# Fitting a minibinder to bacterial D-aminoacyl-tRNA deacylase

The surface covered on bacterial D-aminoacyl-tRNA deacylase ran across several neighboring strands, a flanking helix and the glycine-containing loop after that helix. An 84-residue minibinder lay against it, using its second and third helices.

Target sequence: MKALLQKVNDASVAINGRVYSRIGRGLLVFLCVVRGDTVEDVNYLCKKIPVLRVFDDPSGRMNLSIKEIGGELLVVSQFTLAARLGKGKRLSFDNAESSGKAREMYKLFTNRLTGEGLPVSTGIFGEYMEISLTNAGPVTILVDSREKKPQQQNHKTQTGDLRSSG

Starting binder: DEFMRRLERMLREQREIIEEFRDRHEEAYETLRRLVRNFERRFEIFREGAPDDELIREEMEEIAEDYGRQFEALVERFRRELAQ

Here is the predicted structure of the unmutated complex.
């Protein structure tokens, strides 16, 4: 599961020429559900995003999380983050999950963040949306749940390898 | 509009519940206040925008239902923390 994060002073979603949702200072999150994503991918990102230190402290260093500044999240579905460059001139999106399952995972993601006590606003999944934002920094970060750290692999390898040393 | 009245009632009730935490659980009070303010803004944008648009209304109904459950779950957690 991919999340492209932009640090914003403000962001909004317009649908049919009218503002549908809006936030002030916080993070704009473009969320891409990748084929084979599970609840574990949602849980991973929903645990990481709230504590990422991307906001400036009084010294001007990126030492504060969105929680610590009392910031807001605007979550927008964006399957085009699954784009792949081939040898041709067309982008491939074969890694993007199907629309139905992607909608379910997107809803789970936003509900899980709200359940952690974060103010969350959204677009409408699958609709044409116009996104306005002021990126402040700029700060733009791609977070990918498929890049989980060796901690989980070390746990599995340690248990299996030591016992089966045969 | 019955949906609008239900949302207004829900928000009024939630504001009363939040006061249970004032001066007792600062983190709970501030967390719940921010969530209510965020949803109030979403509701205001909906009301002033296109509240009769079927797509937007259906999305707002789903959002409100999910939000209500999440607010209740957080209140339940924070009440358990107060009991300790």
């Amino acid at each position: 599961m991919k999340a492209l994060l932009q640090k914003v002073n403000d962001a909004s979603v317009a649908i049919n020429g009218r503002v549908y949702s809006r936030i002030g200072r916080g993070l704009l999150v473009f969320l891409c559900v990748v084929r084979g994503d599970t609840v574990e991918d949602v849980n991973y990102l929903c645990k990481k995003i709230p504590v990422l230190r991307v906001f400036d402290d009084p010294s001007g260093r990126m030492n504060l999380s969105i929680k610590e500044i009392g910031g807001e999240l605007l979550v927008v579905s964006q399957f085009t983050l699954a784009a792949r460059l081939g040898k041709g001139k067309r982008l491939s999106f074969d890694n993007a999950e199907s629309s139905g399952k992607a909608r379910e995972m997107y809803k789970l993601f936003t509900n899980r963040l709200t359940g952690e006590g974060l103010p969350v606003s959204t677009g409408i999944f699958g609709e044409y949306m116009e996104i306005s934002l002021t990126n402040a920094g700029p700060v733009t970060i791609l977070v990918d749940s498929r890049e989980k750290k060796p901690q989980q692999q070390n746990h599995k390898t340690q248990t299996g390898d030591l016992r089966s040393s045969g | 509009d019955e949906f609008m009245r239900r949302l207004e009632r829900m928000l009024r009730e939630q504001r009363e519940i939040i006061e249970e935490f004032r001066d007792r659980h600062e983190e709970a009070y501030e967390t719940l206040r921010r969530l209510v303010r965020n949803f109030e803004r979403r509701f205001e944008i909906f009301r002033e925008g296109a509240p009769d648009d079927e797509l937007i209304r259906e999305e707002m109904e789903e959002i409100a239902e999910d939000y209500g459950r999440q607010f209740e779950a957080l209140v339940e957690r924070f009440r358990r923390e107060l009991a300790q």

Every structure and outcome here was computed, and none was measured in an experiment. Each mutant was made from, and compared with, the best design up to that point, called the parent sequence.

## 1. L35A and L55Q

Given L35A and L55Q, the mutant was expected to fall far short of the parent sequence in binding the target. In the parent, binder L35 had rested on target G117 and L118, and binder L55 on target I124 and E127. The mutant could not be placed reliably. Shrinking one leucine and making the other polar may have removed greasy contact in both places, but their effects could not be separated.

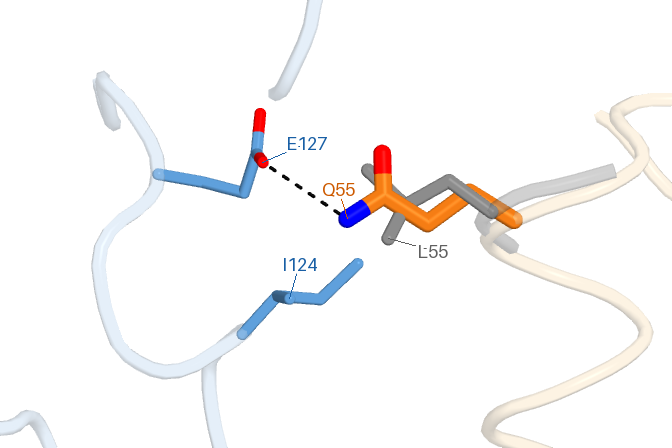
L55Q beside target I124 and E127, with the old side chain gray, the new one orange and target residues blue. The close-ups each come from a single predicted structure, whose polar contacts are dashed; the description keeps to bonds found in a majority of the models.

## 2. I45Q

Taken on its own, I45Q appeared roughly neutral for predicted binding. The isoleucine in helix 2 had lain along the target strand from V19 to R22. Glutamine gave up that packing and hydrogen bonded to the backbone of target R22, perhaps an even trade. The parent sequence was kept.

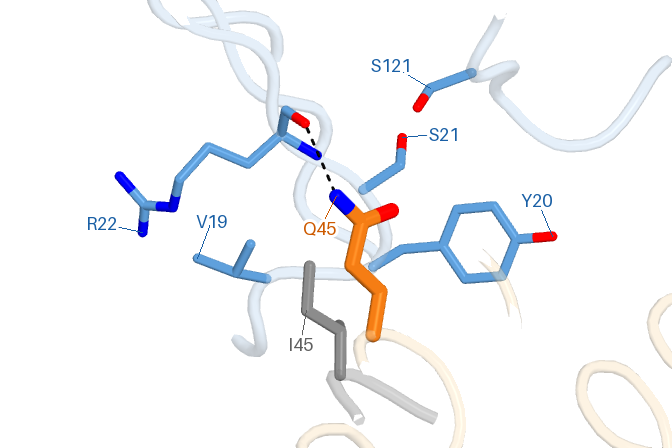
I45Q with target V19, Y20, S21, R22 and S121.

## 3. N38E and Q70E

The N38E, Q70E form of the binder was predicted to grip the target far less tightly. Binder N38 had touched target P119 and hydrogen bonded to S121, while binder Q70 had met target N111 and T114, hydrogen bonding to the former. No dependable complex emerged. Glutamate cannot donate hydrogen bonds as an amide does, and at position 38 it would sit near the target's acidic E72, though either replacement could have been responsible.

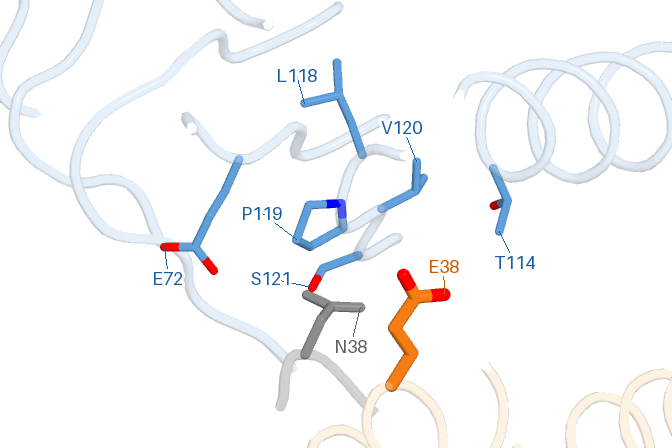
N38E among target E72, T114, L118, P119, V120 and S121.

## 4. D66P

With D66P introduced, predicted affinity fell sharply. The aspartate had formed a salt bridge with target K107, and the mutant's position on the target was uncertain. Proline removes the charge and lacks the backbone NH that a helix needs, so distortion of helix 3 may have mattered as much as the lost bridge.

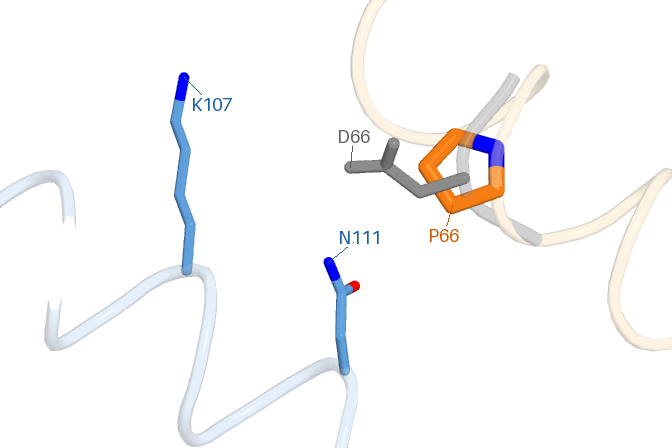
D66P near target K107 and N111.

## 5. N38W

Given N38W, the mutant was expected to bind much more weakly than the parent sequence. Asparagine had fitted against target P119 and S121, whereas tryptophan yielded no trustworthy arrangement. Its double ring was probably too large for the space between helix 2 and the target strand.

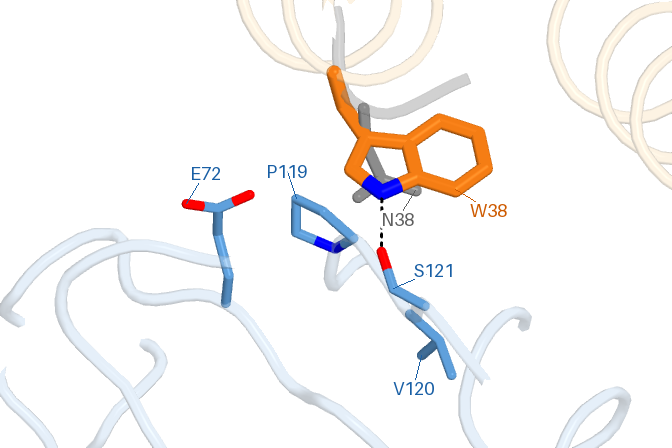
N38W with target E72, P119, V120 and S121.

## 6. I45V

By itself, I45V appeared to disfavor binding in the model. Where isoleucine had spanned target V19 through R22, valine touched only S21, and binder Q70 also lost a hydrogen bond to target N111. A new bond from binder D53 to target N16 evidently did not compensate. Valine seemed to surrender reach without the backbone hydrogen bond that glutamine had offered in exchange.

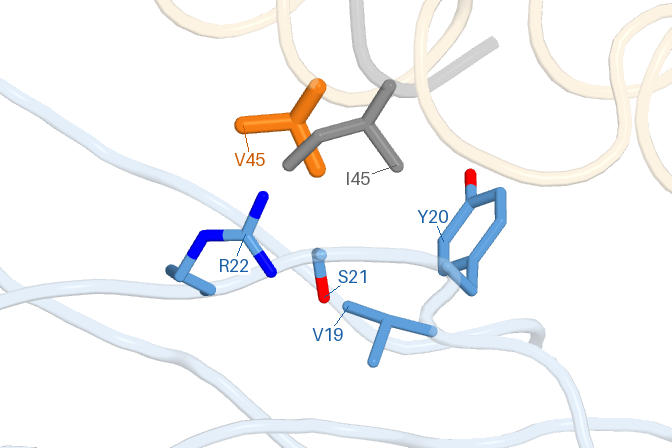
I45V against target V19, Y20, S21 and R22.

## 7. L74S

The L74S form was modelled as holding the target far less tightly. The leucine in helix 3 had covered target G115, and serine made no lasting contact. Binder T31 and L35 also left target G117, although the same had happened harmlessly with I45Q. Glycine leaves backbone exposed for a large nonpolar side chain to cover, so the leucine may have sealed this edge, or supported the binder's own fold.

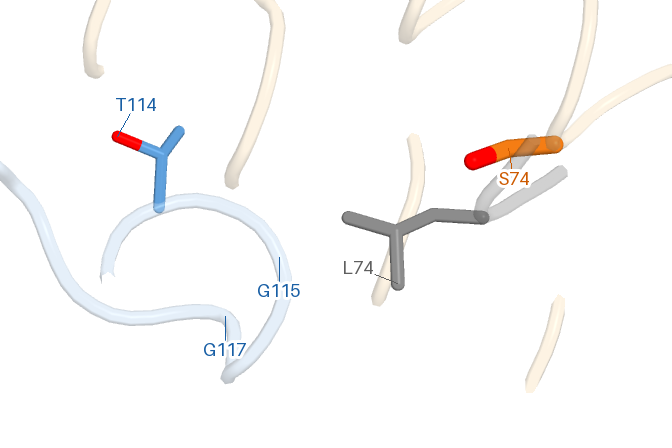
L74S near target T114, G115 and G117.

## 8. R34H and R41L

With R34H and R41L introduced, computed affinity dropped steeply, and the binder found no convincing placement. Binder R34 had only grazed target G70 and P119. Binder R41 had formed a salt bridge with target E72 and a hydrogen bond to the backbone of target R22. Leucine can do neither, making R41L the likelier cause, although it was not tested alone.

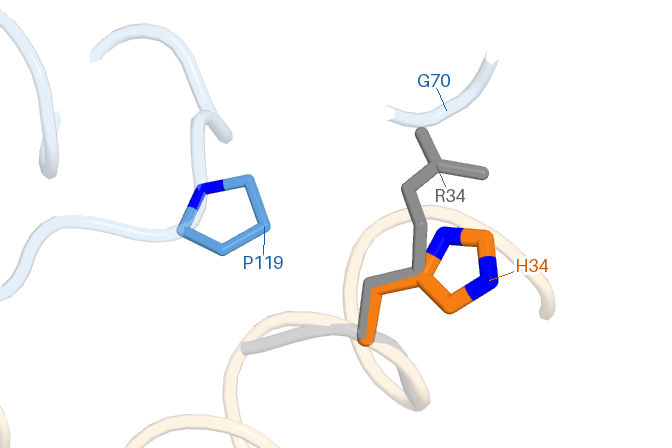
R34H near target G70 and P119, with the mutant laid onto the earlier design's pose.

## 9. H25S and F46L

Given H25S and F46L, the mutant was expected to surpass the parent sequence in binding. Position 25, in a binder loop, stayed off the target with either residue. F46 had made no consistent contact, but L46 settled against target Y20, perhaps because a flexible leucine could approach that ring more easily. Binder N38 gained a hydrogen bond to the backbone of target V120, while Q70 lost its bonds to target N111. The credit belonged to the pair, and this mutant became the parent sequence.

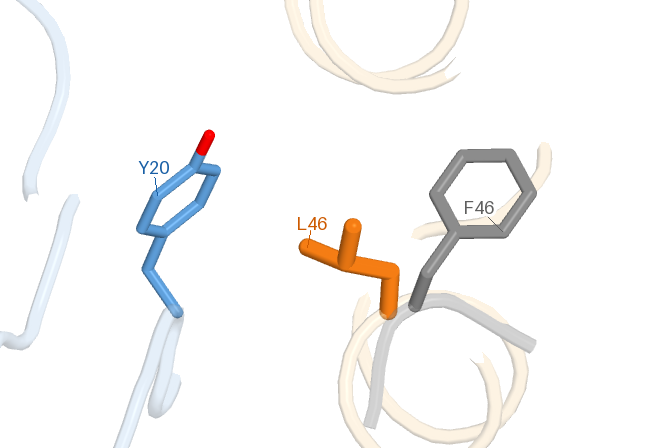
F46L beside target Y20.

## 10. R69A and Q70H

Taken together, R69A and Q70H appeared to disfavor predicted binding strongly. Position 69 had no stable target contact before or after. H70 kept glutamine's packing on target N111 and T114 and added a hydrogen bond to N111. Elsewhere, binder N38 switched its hydrogen bond from target V120 to S121, and binder D66 stopped touching target N111. These modest shifts did not explain so large a setback.

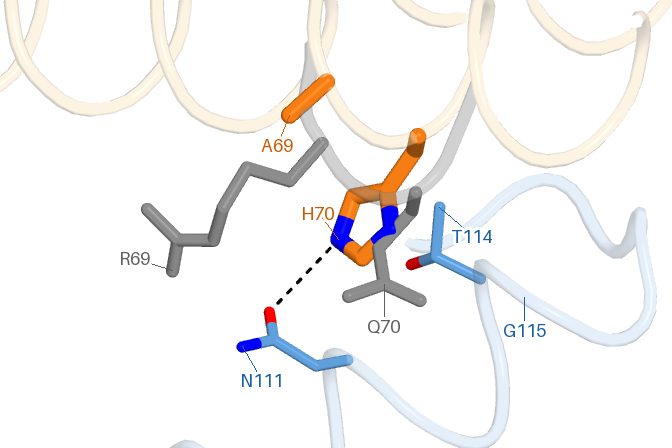
Q70H and R69A with target N111, T114 and G115.

## 11. N38H

The N38H form of the binder was predicted to grip the target more tightly. Histidine preserved asparagine's contact with target P119 and its bond to the V120 backbone. It also packed on V120 and hydrogen bonded to target E72 and S121. Nearby, binder F39 reached target T114, and binder E59 bonded to target Y20. A compact ring able to donate and accept hydrogen bonds seemed to suit a site too confined for tryptophan. N38H joined the parent sequence.

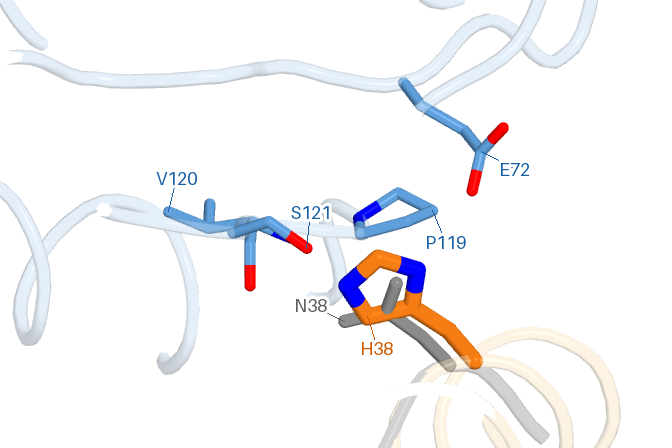
N38H among target E72, P119, V120 and S121.

## 12. L35I

With L35I introduced, modelled affinity fell. Leucine had by now touched only target G117, and isoleucine extended that to L118 and P119. However, binder F39 lost target T114, Q70 lost target G115, and R77 exchanged its salt bridge with target E116 for a bond to the G115 backbone. Branching close to the backbone may have nudged the helices out of place, outweighing the local gain. Leucine stayed.

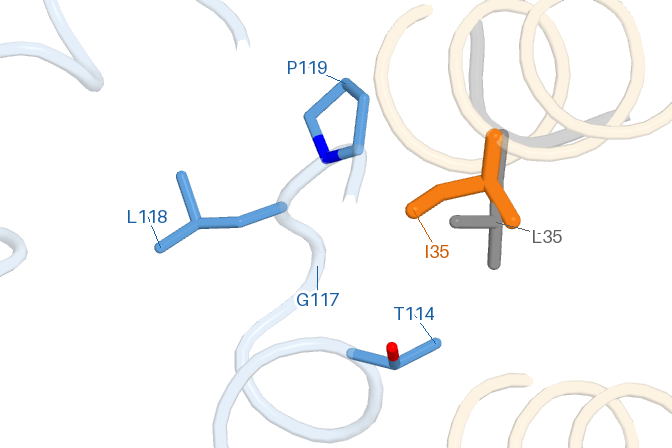
L35I with target T114, G117, L118 and P119.

## 13. R42E and L55I

Given R42E and L55I, the mutant was expected to bind about as well as the parent sequence. Binder R42 had hydrogen bonded to target T122 and the V120 backbone. Glutamate bonded to S121 instead and still packed against it. I55 merely brushed target I124 and E127, where leucine had sat snugly. Tolerance of the charge reversal suggested that position 42 did not need a positive charge, though opposing effects could have cancelled. Neither replacement was kept.

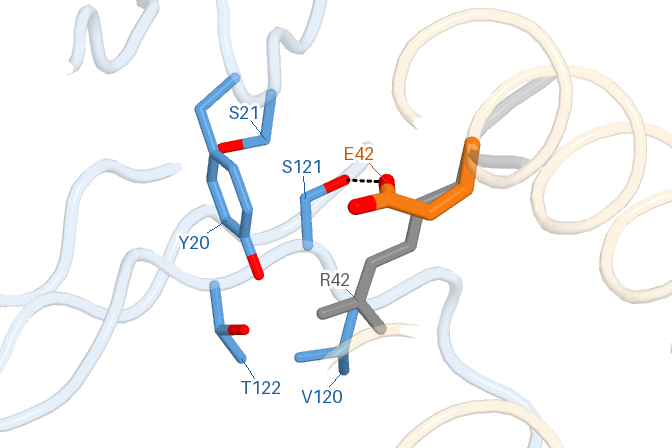
R42E near target Y20, S21, V120, S121 and T122.

## 14. R77K

Taken alone, R77K appeared to leave predicted binding about unchanged. Arginine had formed a salt bridge with target E116, while lysine found no steady partner. Such bridges at an interface's rim compete with water, which may be why this one counted for little. The parent sequence retained arginine.

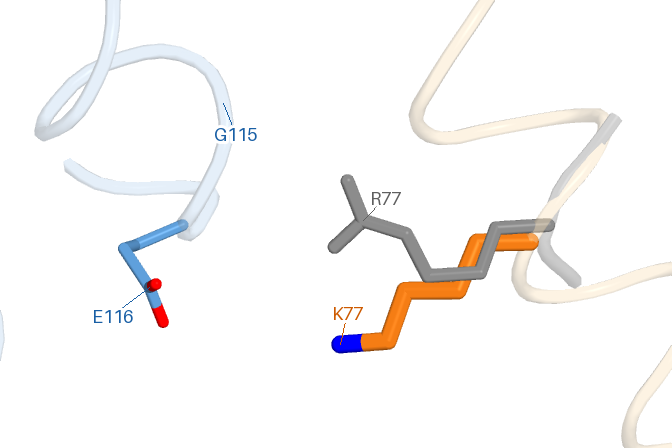
R77K near target G115 and E116.

## 15. Q70L

The Q70L form was computed to grip the target more tightly. Leucine lay against target N111, T114 and G115, just as glutamine had, and contacts appeared from binder R34 to target G70 and from binder H38 to target E72. Glutamine had already lost its hydrogen bonds here, so leucine plausibly covered the same patch without the cost of stripping water from an unpaired amide. The replacement was kept.

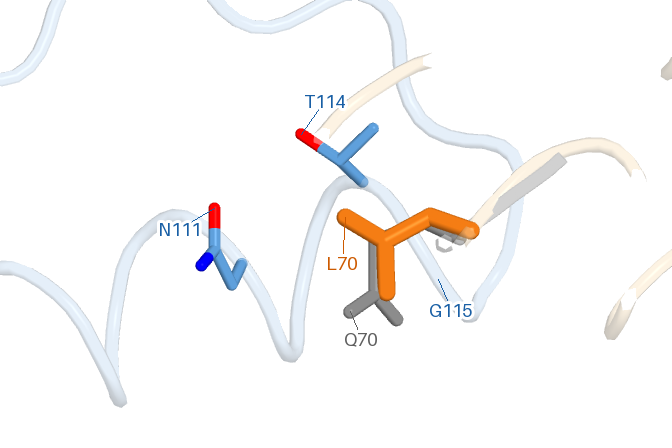
Q70L against target N111, T114 and G115.

## What this target wants from a binder

The best design carried H25S, N38H, F46L and Q70L, and its predicted binding was far better than that of the starting binder.

Final binder: DEFMRRLERMLREQREIIEEFRDRSEEAYETLRRLVRHFERRFEILREGAPDDELIREEMEEIAEDYGRLFEALVERFRRELAQ

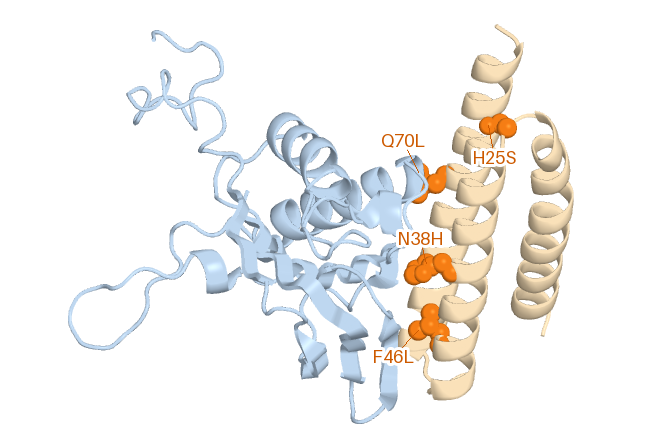
The whole final complex, with the target pale blue, the binder pale orange and side chains that differ from the start as orange spheres.

Along the target's strands, the predictions favored histidine at binder position 38, linking target E72, V120 and S121. They were also consistent with keeping binder R41 opposite target E72. Around target V19 and Y20, the favored design placed I45 and L46, with I56 and E59 also meeting the tyrosine. Position 45 seemed to need enough reach, since glutamine served and valine did not.

Over the target's helix and glycine loop, the predictions favored leucine at binder positions 35 and 70. They also favored it at 74, although that residue made no clear target contact in the final complex. Acidic E62 and D66 of the binder faced target K107, while the arginine at 77, and possibly that at 42, looked replaceable.

The predictions argued against tryptophan at 38, proline at 66, serine at 74, and the β-branched replacements L35I and I45V. Glutamate at 38 or 70, histidine at 70 and leucine at 41 were suspect, but appeared only in paired replacements. Throughout, how the two helices sat as a whole seemed to matter more than how many neighbors one side chain touched.